Biochemist: The target is an archaeal histidine phosphatase family protein: MKVILVRHGETEENSAGIFQGHIHGKLTEQGIDQARKAALRLKNEKIDAIFSSDLARAADTAKEIRHYHRDVPLILTESLREFSMGILTGKKKSEIGPIDWKNKRPEGVESEEQAKKRLRGFIDETYKKYPKSTVVFVSHGGAGRQMLALVQGKRLEEMPELGNASISIFEITEDKKHRIHMINNTGHLR

The starting design is a 63-residue minibinder: MRRYRVRLRDDAERDAAYEYIRRVPWGQPPELEEDDDGEILSTASPRLAAALRRVARRVRRRR

A model of the two together, with the target as the first chain:
């Protein structure tokens, strides 16, 4: 299974440096333009299904991609959501000091293990249905980064942060020799 | 399989529907379609479709 992973376009919360978590969010005018450029980049790809986080900022990005793939289902899923940010939700990152995510995780923040479990489960479930297909996953910066870490067998901190509307491409195989073709590509945004 | 279609006429109906979906147990994932009249959520779940229609009607009554 070939997976095309897309982070949603810019939101007002992104430009303000706000923790979003499970907020639906709203694409800025630039975020919509980024989503349209990602859609153009993917218009000639053979795509069999589009899966998106059910959070509006991701779904709105996925709708732009589906514009050139109108015969392809767009399926909403909670499995592709961003990390829950708990008590940090809606707070500015600049007003919060360094966070010890491992030893002093703020109340209600999803752990790396919780995110790994749901993302691995979603990849495995999707592979059973689409083993020889190309699928799009529209997700978020944290969840997308964690997914790439899973595929490479690396720690989250070893993976780059994903740009808004970035494209990453990886392959899930039956022999479990998973392969990354592309990480955090933003060339279509130039 | 039978799919039930729920039209979302504007951003207010869409935001309310998405908030409801965010809270619903995931047995039957909804699909998203779009046309000139807005968004359509489709699902194999008659219960989810009925709930989404009620949410949309509630928004319409408050305008």
């Amino acid at each position: 299974m070939k997976v095309i992973l897309v982070r949603h376009g810019e939101t007002e919360e992104n430009s303000a440096g706000i923790f979003q978590g499970h907020i639906h969010g709203k694409l800025t005018e630039q975020g919509i333009d980024q989503a349209r450029k990602a859609a153009l980049r993917l218009k000639n790809e053979k795509i069999d299904a589009i899966f998106s986080s059910d959070l509006a900022r991701a779904a709105d990005t996925a709708k732009e991609i589906r514009h050139y793939h109108r015969d392809v289902p767009l399926i909403l899923t909670e499995s592709l959501r961003e990390f829950s940010m708990g008590i940090l939700t809606g707070k500015k990152k600049s007003e919060i000091g360094p966070i010890d995510w491992k030893n002093k995780r703020p109340e209600g923040v999803e752990s790396e293990e919780q995110a790994k479990k749901r993302l691995r489960g979603f990849i495995d479930e999707t592979y059973k249905k689409y083993p020889k297909s190309t699928v799009v996953f529209v997700s978020h910066g944290g969840a997308g980064r964690q997914m790439l870490a899973l595929v490479q067998g690396k720690r989250l901190e070893e993976m780059p942060e994903l740009g808004n509307a970035s494209i990453s491409i990886f392959e899930i195989t039956e022999d479990k020799k998973h392969r990354i073709h592309m990480i955090n590509n933003t060339g279509h945004l130039r | 399989m039978r799919r039930y279609r729920v039209r979302l006429r504007d951003d207010a109906e869409r935001d309310a529907a998405y908030e409801y979906i965010r809270r619903v147990p995931w047995g039957q994932p909804p699909e998203l379609e779009e046309d000139d009249d807005g968004e359509i959520l489709s699902t194999a779940s008659p219960r989810l479709a009925a709930a989404l229609r009620r949410v949309a009607r509630r928004v319409r009554r408050r305008r």

Where do they meet?

Structural biologist: The binder's first helix lays Y18 and R22 against a target patch around H24, L55 and A56, while its R14 forms a salt bridge with target D60. Its second strand pairs with the backbone of target L74 and L76. Binder W26 reaches from a loop to target D54, L76 and T77, and binder E34 and E39 form salt bridges with target K63. All structures and binding changes here are computer predictions, not laboratory measurements.

Biochemist: What does mutating the binder with Y18F/S45D do?

Structural biologist: It is predicted to boost binding greatly, and both mutations carry forward. Without its hydroxyl, the ring at 18 still rests on target H24, A56 and A59 and also reaches the hydrophobic L76. Binder E31 gains contact with target L74. Loop position 45 has no lasting contact before or after, so Y18F seems the likelier contributor, though it is not isolated.

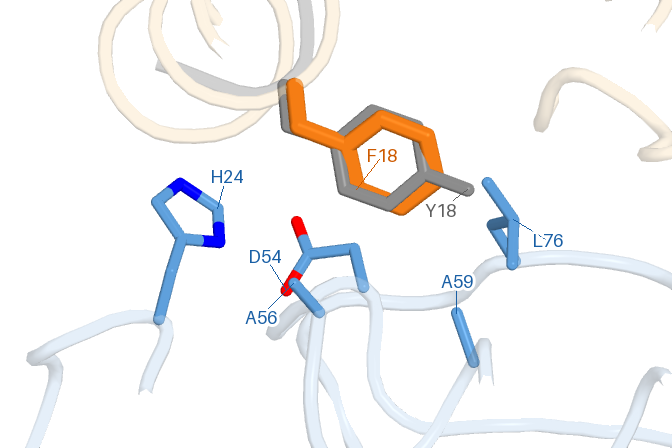
Y18F near target H24, A56, A59 and L76, with the old side chain gray, the new one orange and target residues blue. Only one of the repeated predictions is pictured each time, with dashes for its possible hydrogen bonds; the description keeps to bonds found in a majority of the models.

Biochemist: How about P29H?

Structural biologist: That mutant ranks far worse than the best design so far. The loop proline sits against target I75, whereas the histidine version cannot be placed reliably. Proline's rigidity may help position the adjoining strand.

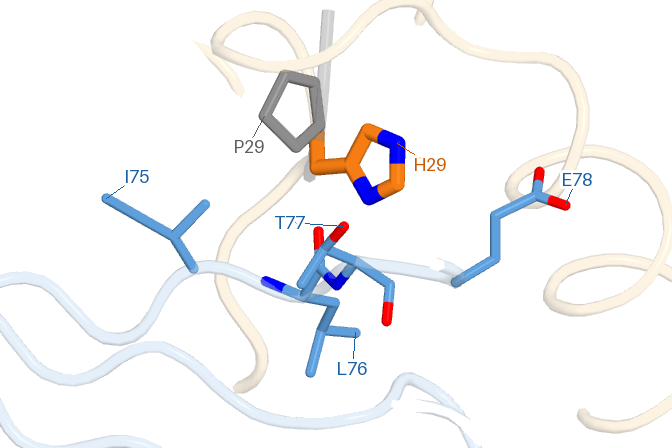
P29H beside target I75, L76 and T77.

Biochemist: And R22T/E39H?

Structural biologist: The pair is computed to be highly unfavorable. T22 hydrogen-bonds to target H24 and meets D54, but gives up arginine's contact with L55. On the third strand, H39 only grazes target K63, where glutamate makes a salt bridge. Either loss could outweigh the new contacts.

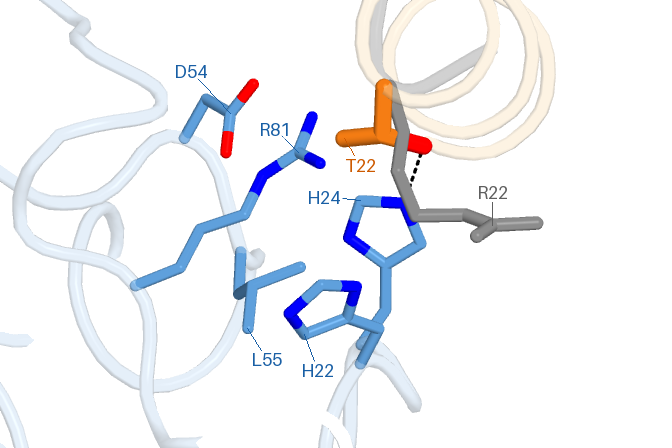
R22T among target H24, D54, L55 and R81.

Biochemist: What happens with P30L?

Structural biologist: It is predicted to improve binding and is kept. This second-strand position retains its backbone hydrogen bond and packing with target L76. Binder W26 gains contact with target D54 and E78, while binder P29 and E31 loosen theirs around target I75. Leucine generally suits a strand better than proline, which may let the neighboring loop settle differently.

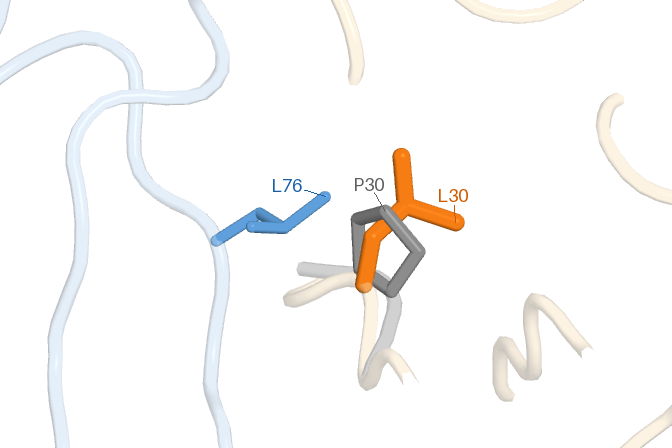
P30L next to target L76.

Biochemist: What about R14N/R22Q?

Structural biologist: These mutations are predicted to diminish binding sharply, and no dependable complex emerges. Both shorten and neutralize helix arginines, one paired with target D60, the other lying across target H24 and L55. Charge or reach could be what is missing.

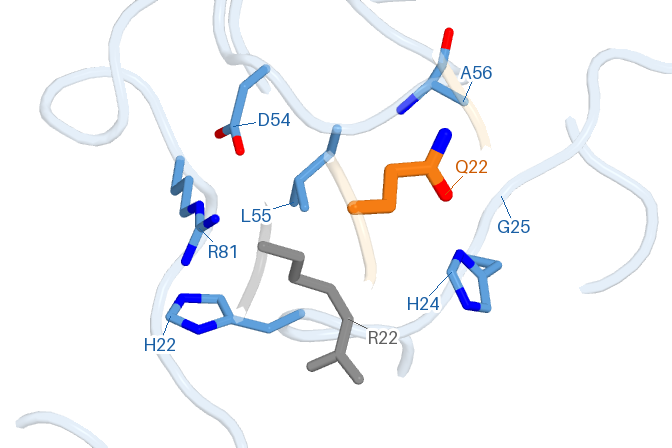
R22Q near target H24, L55 and R81.

Biochemist: And R14Q/R22Q/E31M?

Structural biologist: It also ranks far worse, with its placement uncertain. Binder E31 only skims target P73, L74 and I75, so suspicion falls on losing the same arginines, though their roles cannot be separated.

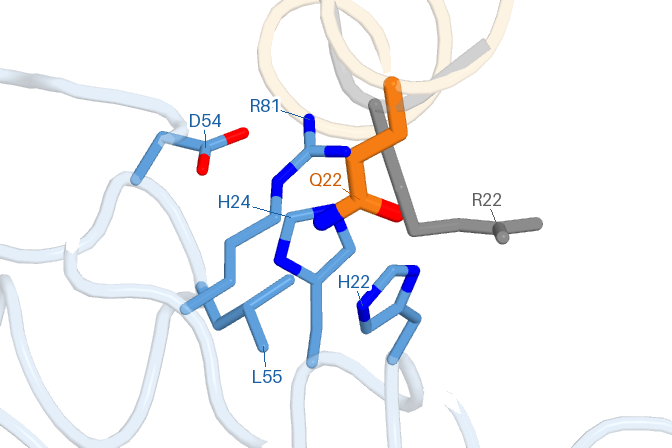
R22Q overlaid on the earlier design's pose, near target H24, L55 and R81.

Biochemist: How does F18V/I21L fare?

Structural biologist: It is predicted to impair binding severely, leaving no clear bound arrangement. Valine is probably too small to cover target H24, A56 and A59 as the ring does, and it is less suited to a helix. Binder I21 lies only lightly against the target, but its replacement may matter too.

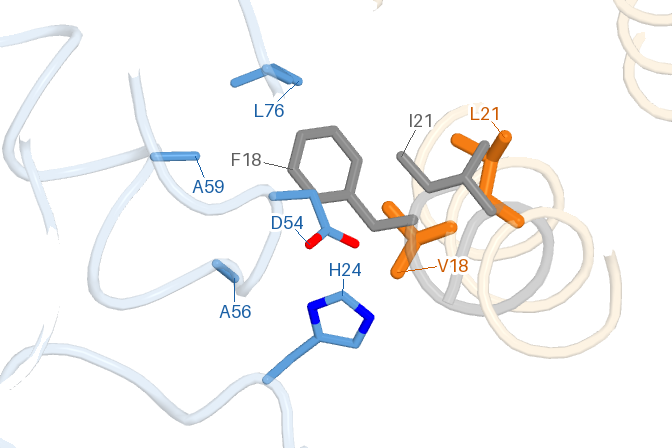
F18V/I21L facing target H24, A56, A59 and L76.

Biochemist: What does L32I/E34Q/E39W do?

Structural biologist: This combination is computed to be very unfavorable, and its docking is unreliable. All three original residues contact target K63, with L32 also against target L74 and L76. Removing the glutamates that offset the lysine's charge is a plausible cause, as is reshaping the packing around it.

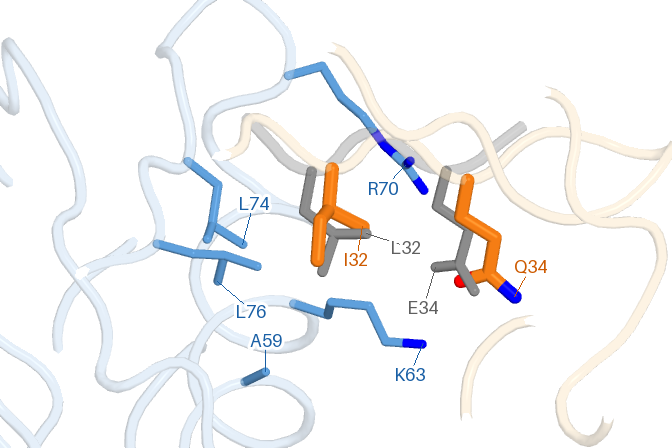
L32I/E34Q overlaid on the earlier design's pose, by target K63, R70, L74 and L76.

Biochemist: And F18I/R22H?

Structural biologist: The mutant ranks far below the best design so far and has no trustworthy placement. Binder F18 and R22 both lean on target H24, and a branched aliphatic side chain and a short ring presumably cannot reproduce that fit.

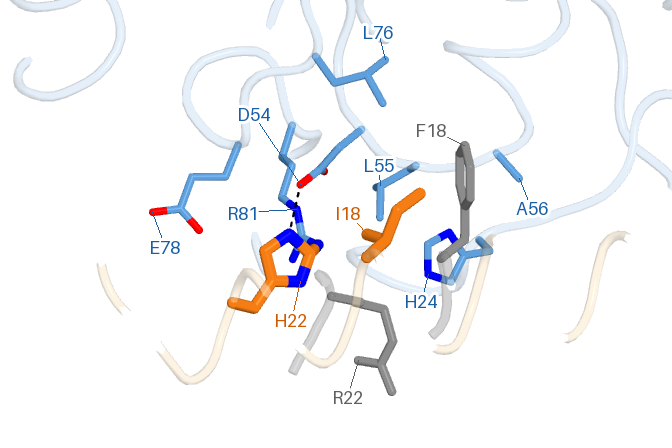
F18I/R22H around target H24, L55 and A56.

Biochemist: What about E33I?

Structural biologist: Predicted binding is essentially unchanged, and the mutation is not kept. This strand glutamate merely brushes target R66, and isoleucine finds no steady partner, so little seems lost or gained.

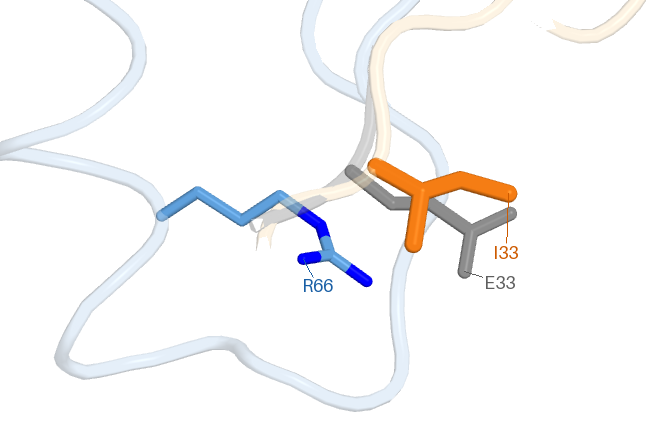
E33I near target R66.

Biochemist: How does F18Y/W26Y/E33D do?

Structural biologist: It ranks better and becomes the best design so far. Y26 gives up tryptophan's contact with target T77 but hydrogen-bonds with D54 and E78, plausibly suiting this acidic patch. D33, though shorter than glutamate, forms a salt bridge with target R66. The restored Y18 keeps target H24 and A56 but loses A59. Elsewhere, binder I21, R22 and P29 pick up target R81, H22 and I75, respectively. No single mutation can take the credit.

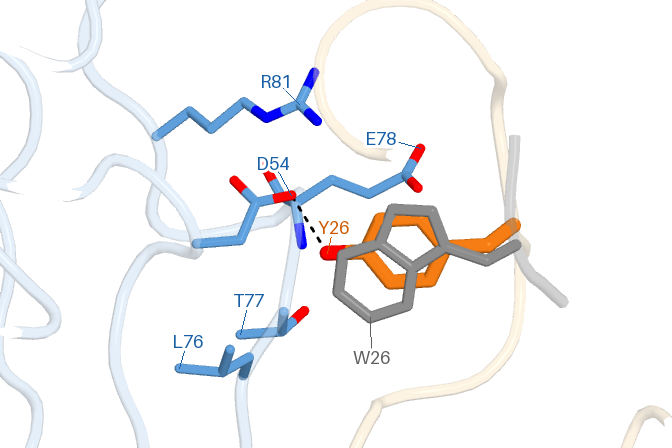
W26Y beside target D54, T77 and E78.

Biochemist: What happens with L32N?

Structural biologist: It is predicted to diminish binding drastically, with no well-defined complex. Leucine nestles against target L74, L76 and K63 while its backbone pairs with L74. A small polar amide probably cannot supply the hydrophobic packing that supports this pairing.

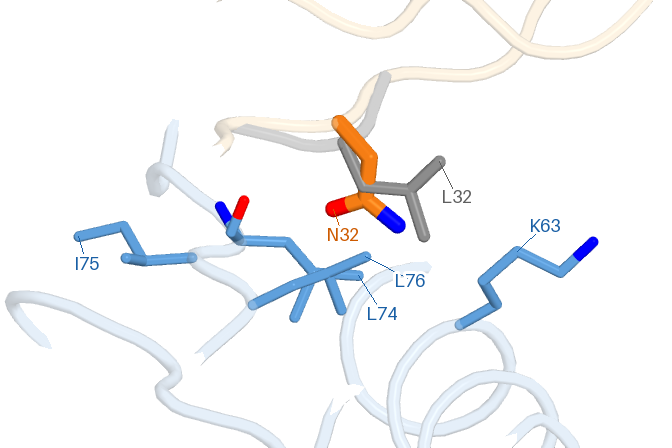
L32N overlaid on the earlier design's pose, against target K63, L74 and L76.

Biochemist: And Y18R/E19R/P25K?

Structural biologist: Together they are computed to be strongly unfavorable. R18 still touches target H24 and A56 and adds a salt bridge with D60, but brings positive charge close to K63. Binder positions 19 and 25 stay peripheral, and P29 loses target I75. Repulsion or the missing ring may be responsible.

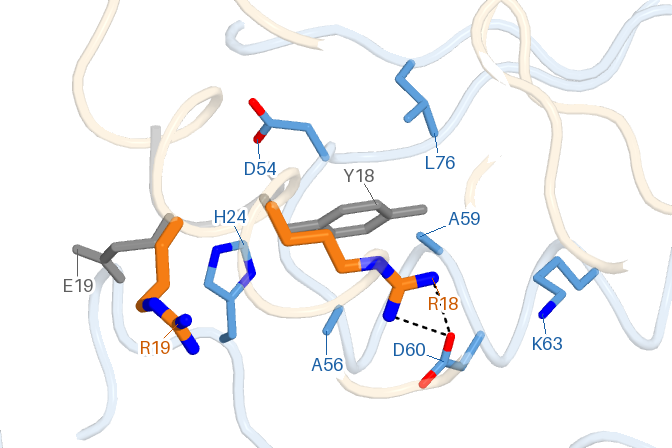
Y18R/E19R near target H24, A56, D60 and K63.

Biochemist: What about P25H/E39Q?

Structural biologist: That pair is predicted to impair binding. In the loop, H25 packs against target E78 and hydrogen-bonds to it, where proline hardly reaches. Q39 still touches target K63 but loses the salt bridge, which may cost more than the histidine adds.

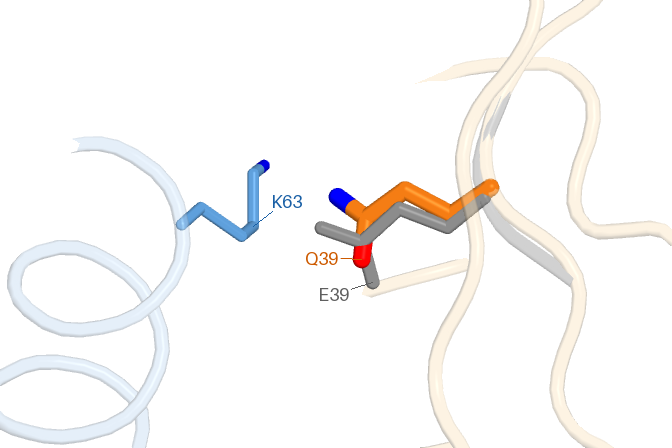
E39Q beside target K63.

Biochemist: How does L30N fare?

Structural biologist: It ranks much worse. The backbone hydrogen bond with target L76 survives, but binder I21 loses its bond to target R81, and Y26 loses part of its hold on target D54 and E78. A nonpolar side chain at 30 may help organize these neighbors.

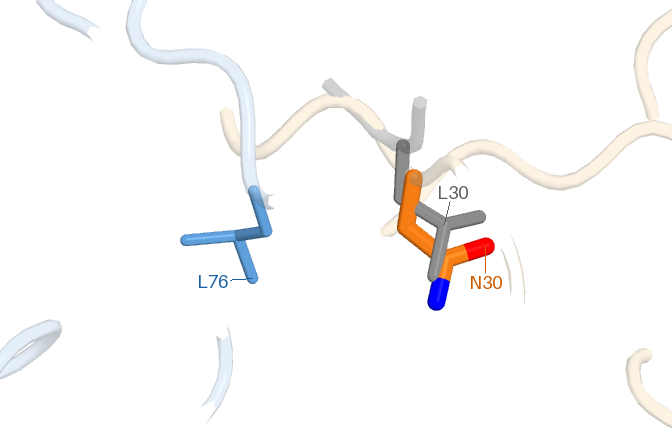
L30N next to target L76.

Biochemist: And E31R/D33N?

Structural biologist: The mutant ranks about level and is not adopted. Position 31 stays marginal despite the charge reversal, and N33 replaces the salt bridge to target R66 with a hydrogen bond. Charge at 33 therefore looks dispensable.

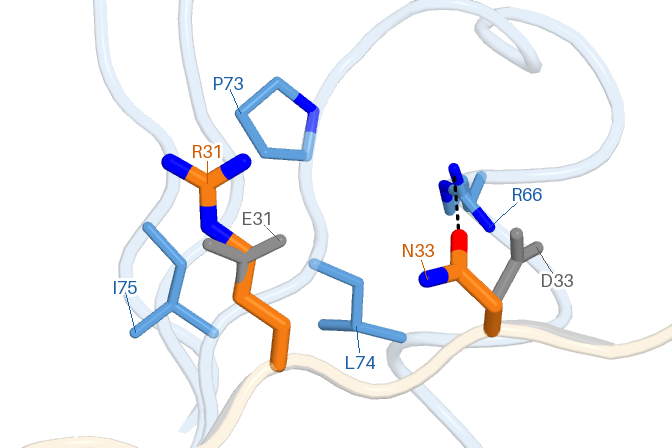
E31R/D33N near target R66, P73, L74 and I75.

Biochemist: What does Y26S/L30I do?

Structural biologist: It makes little difference to predicted binding, so the best design so far stands. S26 loses tyrosine's hydrogen bonds and scarcely reaches target E78, while I30 maintains the pairing with target L76. Binder I21 gains target D54, and P29 loses target I75. The contacts do not clearly explain why losing the ring costs so little.

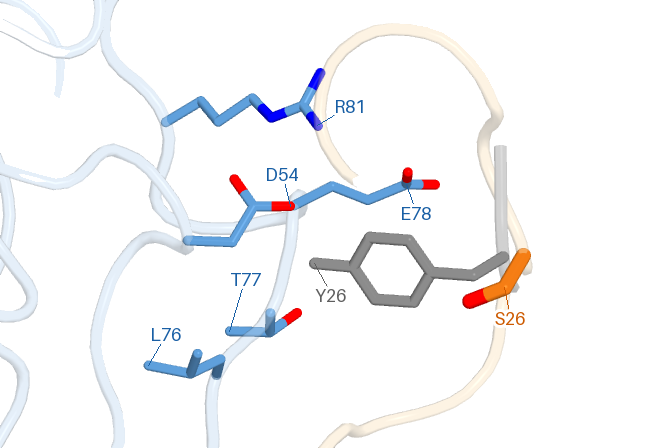
Y26S beside target D54, T77 and E78.

Biochemist: Which design is best overall?

Structural biologist: The one carrying W26Y/P30L/E33D/S45D, with position 18 back to tyrosine. It ranks far better than the start, and its interface is predicted with confidence: MRRYRVRLRDDAERDAAYEYIRRVPYGQPLELDEDDDGEILSTADPRLAAALRRVARRVRRRR

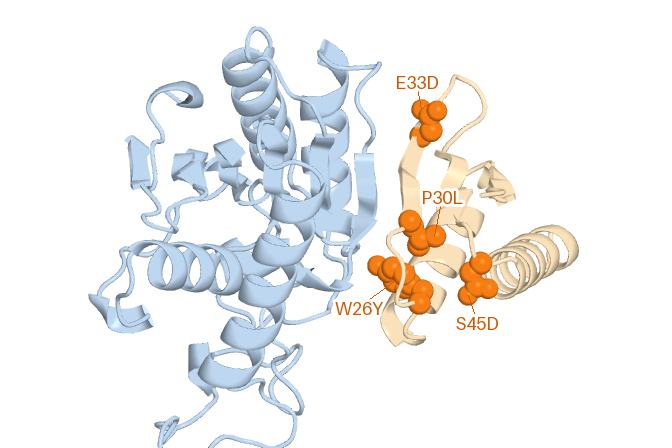
The final complex, with the target pale blue, the binder pale orange and side chains that differ from the start as orange spheres.

Biochemist: So what does this target want from a binder?

Structural biologist: The predictions favor a strand paired with target L74 and L76, with leucine at binder position 32, a nonpolar residue such as leucine at 30, and proline at 29. Single mutations support these choices, and argue against asparagine at 30 or 32 and histidine at 29.

On the helix, they favor tyrosine or phenylalanine at 18 against target H24 and A56, with arginines at 14 and 22 reaching target D60 and L55, respectively. Around target K63, they favor glutamates at binder positions 34 and 39. That evidence comes from combined mutations and is less certain, but it suggests avoiding shorter helix side chains, neutralized glutamates or added positive charge near that lysine.

Binder positions 26, 31 and 33 appear more forgiving. An added hydrogen bond or salt bridge does not guarantee better predicted binding when established packing or charge pairing is lost alongside it.